Changing a nanobody against the UBX domain of Arabidopsis plant UBX domain-containing protein 10

A leucine on a β-strand, sharing its surface with charged arginines, was the most distinctive residue of this site on the UBX domain of Arabidopsis thaliana plant UBX domain-containing protein 10. The binder was a 120-residue nanobody. All structures and binding effects described here were computed, not measured.

Target sequence: KGPDVTQVLVRFPNGERKGRMFKSETKIQTLYDYVDSLGLLDTEEYSLITNFPRTVYGRDKESMSLKDAGLHPQASLFI

Starting nanobody: ELQLVESGGGLVQAGGSLTVSCAASGDGFSTATVGWSRQAPGKERELVAEIGSKGGTYYADTVKGRFTISRDNAKNTLYLQMNSLKPEDTAMYYCAADEFISPDGVKTHWGQGTQVTVSG

Here is the predicted structure of the unmutated complex.
């Protein structure tokens, strides 16, 4: 939508597809909070992953913004 | 509403190549994440490849190095070039587009599918 908006799509192991728009300065911690709020996972022990190039956005990156992580303006994340 | 129609499926010998296409009509193709999924008889539908509006791609491990996804936004068309085909690639291939309809709402549009059969 706007130049500071990041579209994030999340692919779940069961085939579910969910998505939300975030400001580009949003922290990766917020992605984890969003995914947890959906109630589609039985565990909190998972990582958000891009697959080309493959990058794991684990707990060590929770304070990184979506823009600095290279996820802006659009990203697909896998679990 | 965005509508998707696949074409290009058929019978091909193992080791051969085939390109399937997905023609989109309506608004939203150029800004959508689009991709291919496949479903073999008796199996669940699986994501094969996708490509974002800015060109970022994903490939399932089972097809990496053999399949290439591309899009032509001027023609509203999505392609999947399939090389080195194997009998296990036999499936109905579906085009899908993920459209943000609100800040937290995504609608997935699906085509009707095109059959790819790999013999040998």
């Amino acid at each position: 939508k706007g130049p500071d908006v990041t579209q994030v799509l999340v692919r779940f192991p069961n085939g579910e597809r969910k998505g939300r728009m975030f400001k580009s300065e949003t922290k990766i911690q917020t992605l984890y909070d969003y995914v947890d709020s959906l109630g589609l996972l039985d565990t909190e022990e998972y990582s958000l992953i891009t697959n080309f190039p493959r990058t794991v956005y684990g707990r060590d990156k929770e304070s990184m913004s979506l823009k600095d992580a290279g996820l802006h303006p659009q990203a697909s994340l896998f679990i | 509403e965005l509508q998707l129609v696949e074409s290009g499926g058929g019978l091909v010998q193992a080791g051969g190549s085939l390109t399937v296409s997905c023609a989109a009509s309506g608004d939203g193709f150029s800004t959508a994440t689009v991709g291919w999924s496949r479903q073999a008889p008796g199996k669940e539908r699986e994501l094969v490849a996708e490509i974002g509006s800015k060109g970022g791609t994903y490939y399932a491990d089972t097809v990496k190095g053999r399949f290439t996804i591309s899009r032509d936004n001027a023609k509203n068309t999505l392609y999947l070039q399939m090389n080195s085909l194997k009998p296990e690639d036999t499936a109905m291939y579906y085009c899908a587009a993920d459209e943000f309809i609100s800040p937290d709402g995504v609608k997935t549009h699906w085509g009707q599918g095109t059959q790819v059969t790999v013999s040998g």

Numbering runs sequentially along each chain rather than by an antibody scheme. The nanobody's binding loops are CDR1, CDR2 and CDR3.

1. The first round combined Glu50Gln and Thr57Phe in CDR2 with Phe100Asp in CDR3. On the target, Glu50 had formed a salt bridge with Arg11 and a hydrogen bond with Ser76, Thr57 had grazed Phe52, and Phe100 had covered Gln7, Leu9, Gly19, Arg20 and Met21. Once these changes were introduced, the predicted interaction weakened. No reliable pose emerged, perhaps because a charge pair and aromatic packing were removed together. The starting design was retained.

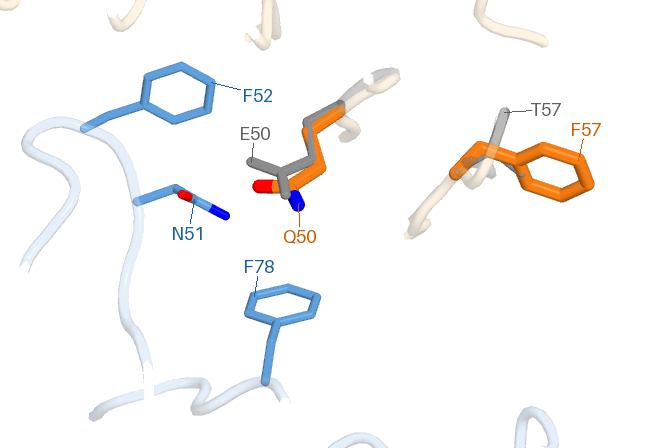
Glu50Gln and Thr57Phe near target Asn51, Phe52 and Phe78, with the old binder laid onto the new pose (old side chains gray, new orange, target residues blue). These views use one predicted model apiece and draw its polar contacts as dashes; the description keeps to bonds found in a majority of the models.

2. Pro103Glu replaced a CDR3 residue whose backbone hydrogen-bonded to that of target Met21. In this event, affinity was expected to stay about the same. The bond survived, which probably explained the tolerance, since main-chain pairing need not depend on the side chain. The change was not kept.

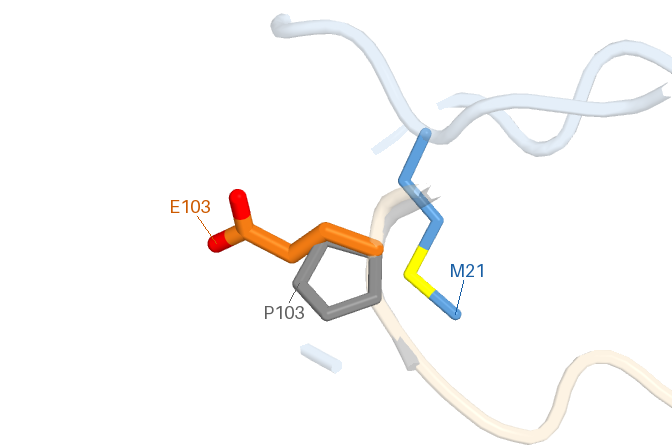
Pro103Glu beside target Met21.

3. Thr33Ile altered a CDR1 residue that rested on target Leu9. For this variant, the predicted strength of binding grew. Ile33 reached both Leu9 and Gln74 of the target, and the binder's framework Leu47 gained contact with target Arg11. Exchanging a hydroxyl for a larger hydrocarbon group probably suited the neighboring leucine. This became the best design so far.

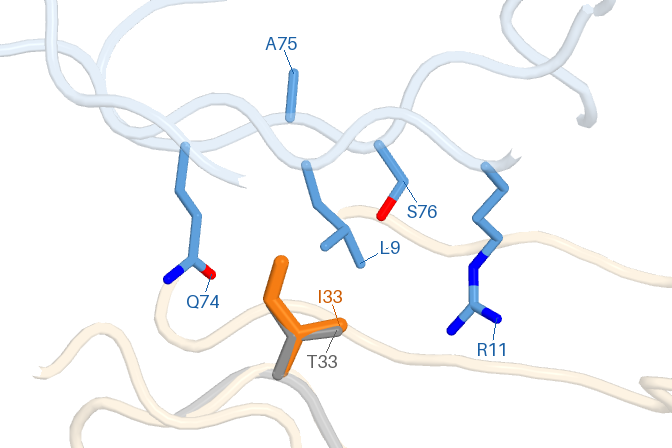
Thr33Ile among target Leu9, Arg11, Gln74 and Ser76.

4. Glu50Leu, Tyr58Leu and Pro103Met came next. Glu50 had bonded to target Arg11 and Ser76, Tyr58 in CDR2 had lain against target Asn51 and Phe78, and Pro103 had paired with target Met21. In the prediction, the combination seemed to hurt binding badly, and it was dropped. The binder could not be placed with confidence. Leucine cannot replace glutamate's salt bridge, a plausible cause that this round did not isolate.

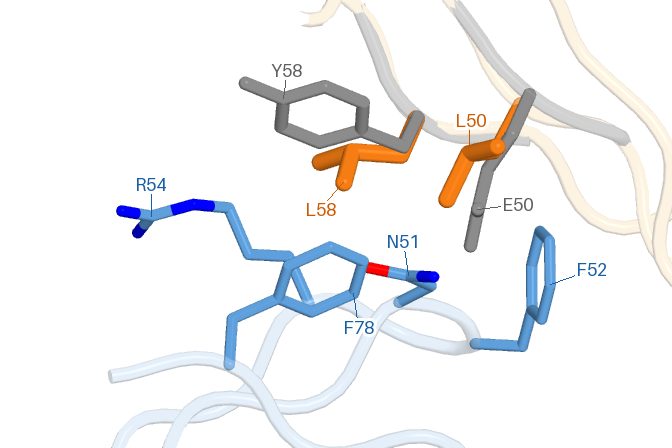
Glu50Leu and Tyr58Leu near target Asn51, Phe52, Arg54 and Phe78, with the old binder laid onto the new pose.

5. Asp104Leu changed a CDR3 residue that leaned on target Arg20. With it, the modelled complex seemed more loosely bound. Leu104 only brushed target Gly19, while the binder lost the backbone bond from Pro103 to target Met21 and the contact from Val106 to target Leu9. The leucine may have unsettled the surrounding loop, and it was discarded.

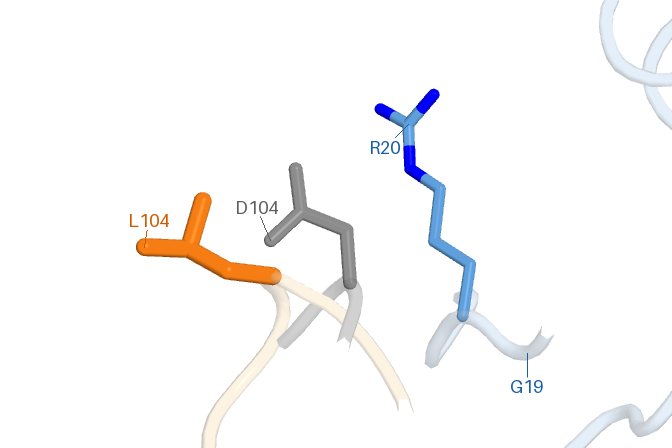
Asp104Leu beside target Gly19 and Arg20.

6. This round joined Gly52Phe and Lys54Leu in CDR2 with Phe100Trp and Asp104Thr. On the target, Gly52 had skimmed Gln74, Lys54 had met Pro73, Phe100 had spanned Gln7, Val8, Leu9, Gly19 and Met21, and Asp104 had touched Arg20. Taken together, the changes appeared to disfavor binding in the model. The binder's new Phe52 covered target Gln74 to Ser76, but its Thr31 and Ser53 lost backbone hydrogen bonds to Gln74, and Trp100 lacked the contacts with target Val8 and Leu9. The larger rings may have displaced useful interactions. The set was rejected.

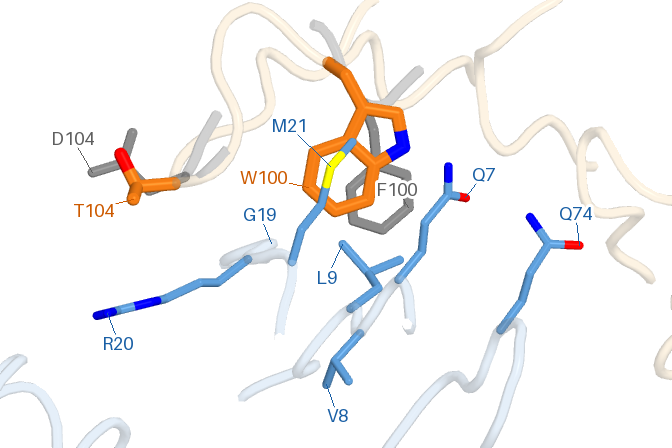
Phe100Trp and Asp104Thr with target Gln7 to Leu9 and Gly19 to Met21.

7. Tyr59Ala, Asp98Met and Phe100Leu were tried together. Tyr59 in CDR2 had scarcely reached target Asn51, Asp98 in CDR3 had touched target Leu9 and formed salt bridges with Arg11 and Arg17, and Phe100 had lain across the target's strands. Once the changes were made, the computed interaction weakened sharply, leaving no trustworthy pose. Losing the charge that matched two arginines, the aromatic ring, or both could have been responsible. None was kept.

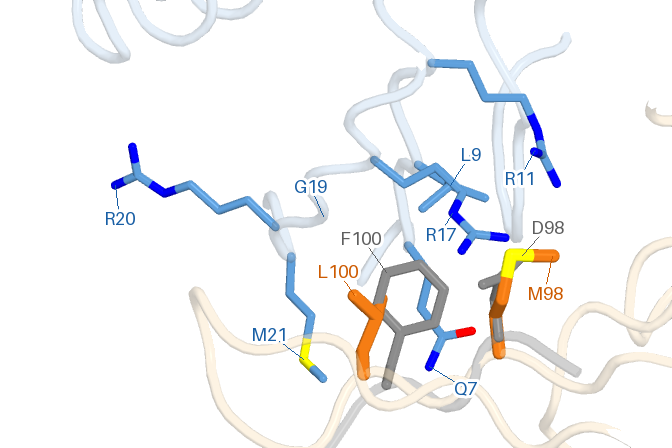
Phe100Leu and Asp98Met with target Leu9, Arg11, Arg17 and Met21.

8. Pro103Tyr returned to the residue paired with the backbone of target Met21. Affinity in this case was predicted to stay roughly level. Tyr103 preserved the bond, again suggesting that the main chain mattered most here. New contacts elsewhere, including a backbone bond from binder Gly105 to target Gly19, brought no evident benefit, and proline stayed.

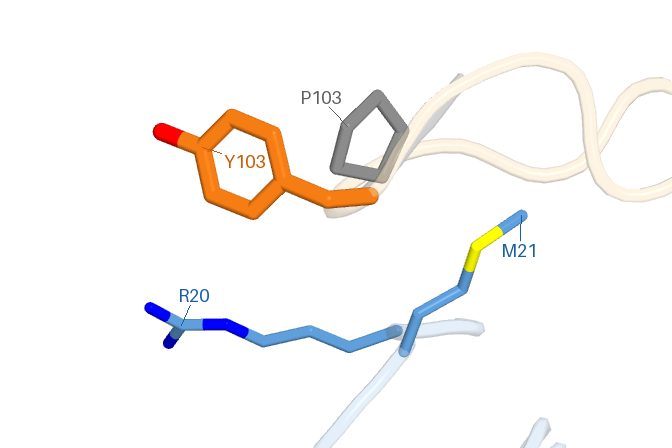
Pro103Tyr beside target Arg20 and Met21.

9. Thr31Tyr and Ile33Ser in CDR1 accompanied Lys54Val. On the target, Thr31 had made a backbone hydrogen bond to Gln74, Ile33 had pressed against Leu9 and Gln74, and Lys54 had met Pro73. For this variant, the predicted strength of binding shrank. Tyr31 lay against target Lys1 instead and Val54 still met Pro73, but Ser33 made only glancing contacts. Reduced cover of target Leu9, which Phe100 also left, was a likely contributor. The changes were set aside.

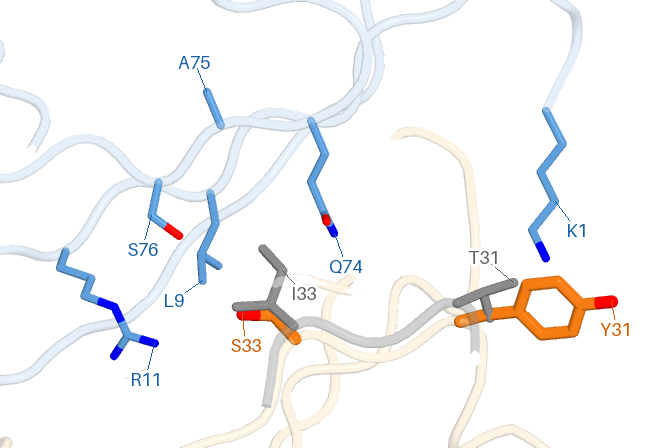
Ile33Ser and Thr31Tyr with target Lys1, Leu9 and Gln74.

10. Ile33Asn, Tyr58His, Phe100Trp and Pro103Asp involved all three loops. Ile33 and Phe100 had shared target Leu9, Tyr58 had contacted target Asn51 and Phe78, and Pro103 had bonded to target Met21. The group seemed to hurt modelled binding severely and was abandoned. No dependable arrangement was found, so contacts could not explain the result, although disturbed nonpolar packing around Leu9 was one possibility.

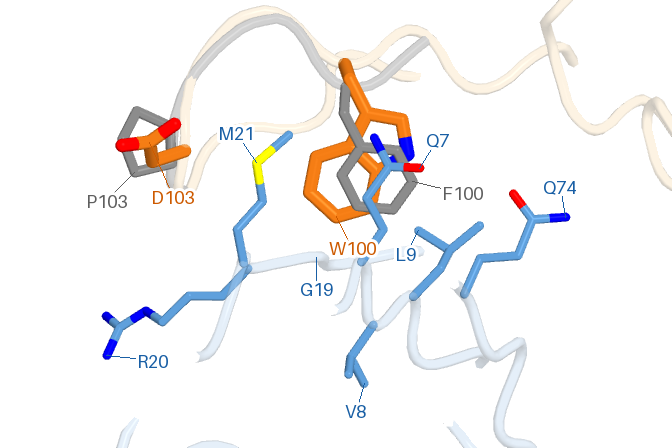
Phe100Trp and Pro103Asp with target Gln7 to Leu9 and Gly19 to Met21.

11. Ala96Trp, Asp98Glu, Phe100Tyr and Val106Ile all fell in CDR3. On the target, Ala96 had grazed Arg17, Asp98 had paired with Arg11 and Arg17, and Phe100 and Val106 had both touched Leu9 and Gly19. With these changes, the computed complex seemed far more loosely bound, and its geometry was uncertain. Each added bulk, so even the conservative replacements may have crowded a closely fitted loop. The best design so far stood.

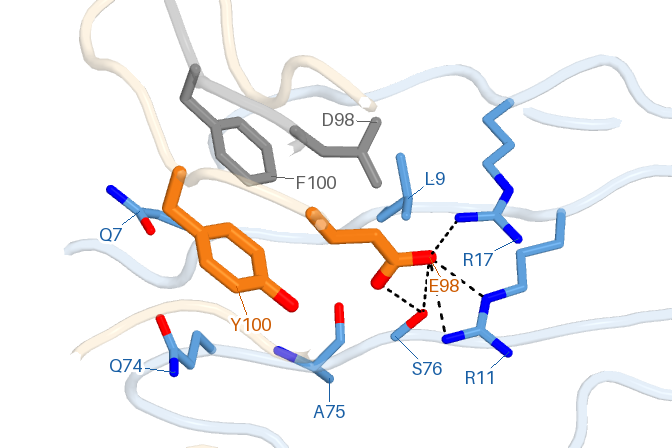
Phe100Tyr and Asp98Glu with target Gln7, Leu9, Arg11 and Arg17.

12. Thr57Ile, Tyr58Gly and Asp104Thr followed. On the target, Thr57 had brushed Asn51 and Phe52, Tyr58 had rested on Asn51 and Phe78, and Asp104 on Arg20. Taken together, they appeared to favor predicted binding slightly. All three new residues touched the target only lightly, but binder Glu50, Val106 and Thr108 gained contacts with target Phe52, Lys18 and Arg17, respectively. Removing the tyrosine may have let the binder settle differently, though no change was tested alone. All three were carried forward.

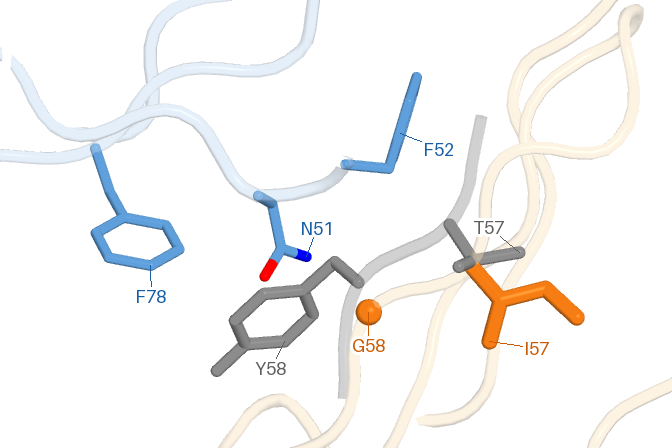
Tyr58Gly and Thr57Ile near target Asn51, Phe52 and Phe78.

13. This round combined Gly52Leu, Lys54Leu, Pro103Glu and Gly105Ser. On the target, Gly52 had skimmed Phe52 and Gln74, Lys54 had met Pro73, Pro103 had bonded to Met21, and Gly105 had grazed Gly19. Once they were introduced, the predicted interaction strengthened. Leu52 settled against target Gln74, Leu54 stayed on Pro73, and Glu103 added packing to its bond with Met21, while Ser105 remained peripheral. Closer packing at these spots probably helped, although Pro103Glu alone had earlier been neutral. All four entered the best design so far.

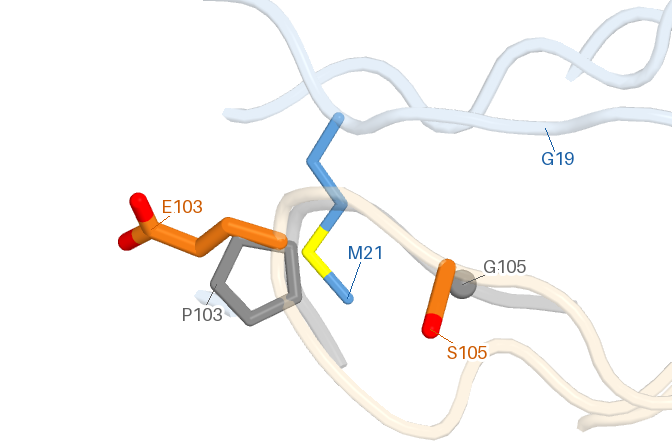
Pro103Glu and Gly105Ser beside target Gly19 and Met21.

14. Ile33Thr and Thr104Asp restored starting residues, alongside Gly58Asn. On the target, Ile33 had covered Leu9 and Gln74, while Gly58 had lightly touched Asn51 and Phe52, and Thr104 had brushed Gly19 and Arg20. In this event, affinity was expected to decrease. Asp104 formed a salt bridge with target Arg20, but Thr33 no longer packed against target Gln74, and Asn58 made only faint contacts. Losing isoleucine was a likely cause, given round 3. The variant was discarded.

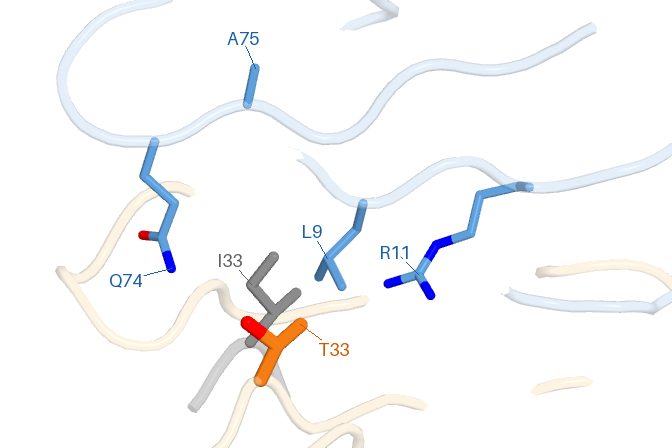
Ile33Thr among target Leu9, Arg11, Gln74 and Ala75.

15. Gly28Ser in CDR1 and Glu99Tyr in CDR3 came with Ile33Thr and Gly58Asn. Gly28 and Glu99 had made no lasting target contact, while Ile33 and Gly58 began as in the previous round. For this variant, the computed strength of binding shrank. Ser28 and Tyr99 found no steady partner, Asn58 reached target Phe78, and Thr33 held only target Leu9. The two changes shared with round 14 were the probable cause, and nothing was kept.

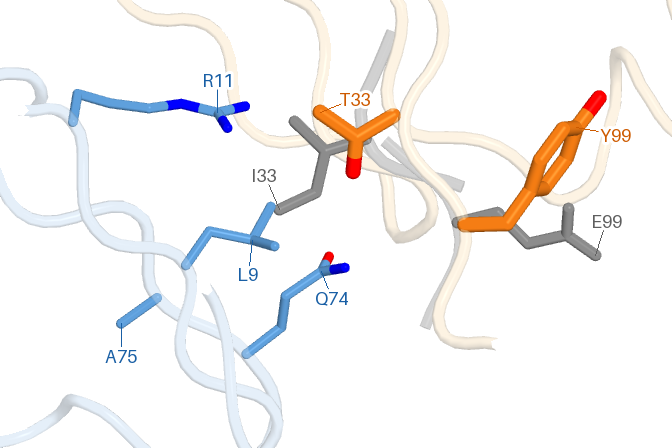
Ile33Thr and Glu99Tyr with target Leu9, Arg11, Gln74 and Ala75.

The best design overall came from round 13 and carried Thr33Ile, Gly52Leu, Lys54Leu, Thr57Ile, Tyr58Gly, Pro103Glu, Asp104Thr and Gly105Ser. It was predicted to bind far better than the starting nanobody, with moderate confidence in the modelled interface.

Final nanobody: ELQLVESGGGLVQAGGSLTVSCAASGDGFSTAIVGWSRQAPGKERELVAEILSLGGIGYADTVKGRFTISRDNAKNTLYLQMNSLKPEDTAMYYCAADEFISETSVKTHWGQGTQVTVSG

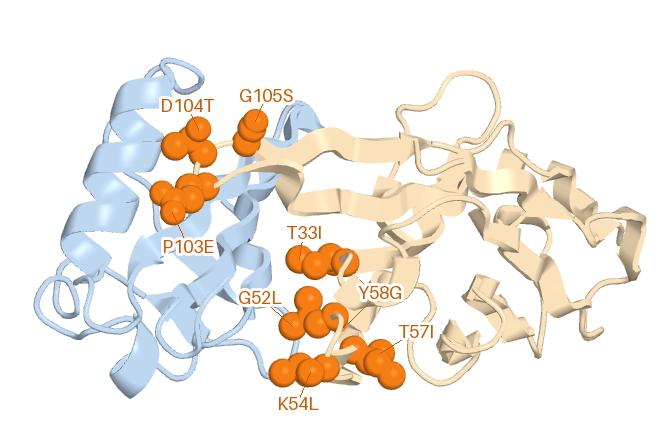
The final complex, with the target pale blue, the binder pale orange and side chains that differ from the start as orange spheres.

The predictions favored a binder that surrounded target Leu9 with nonpolar side chains: isoleucine at 33, phenylalanine at 100 and valine at 106. Of these, Ile33 had the support of an isolated change. They also favored keeping acids opposite the target's arginines, Glu50 facing Arg11 and Asp98 facing Arg11 and Arg17. Leucines at binder positions 52 and 54 suited target Gln74 and Pro73 as part of a group, with Ser53 supplying hydrogen bonds to Gln74. Position 103 accepted varied side chains while its backbone paired with target Met21, and position 58 did not need an aromatic ring.

The predictions argued against small polar residues at binder position 33, leucine at 104, and enlarging several CDR3 residues at once. Every variant that replaced Glu50, Asp98 or Phe100 also fared worse, although each carried other changes too.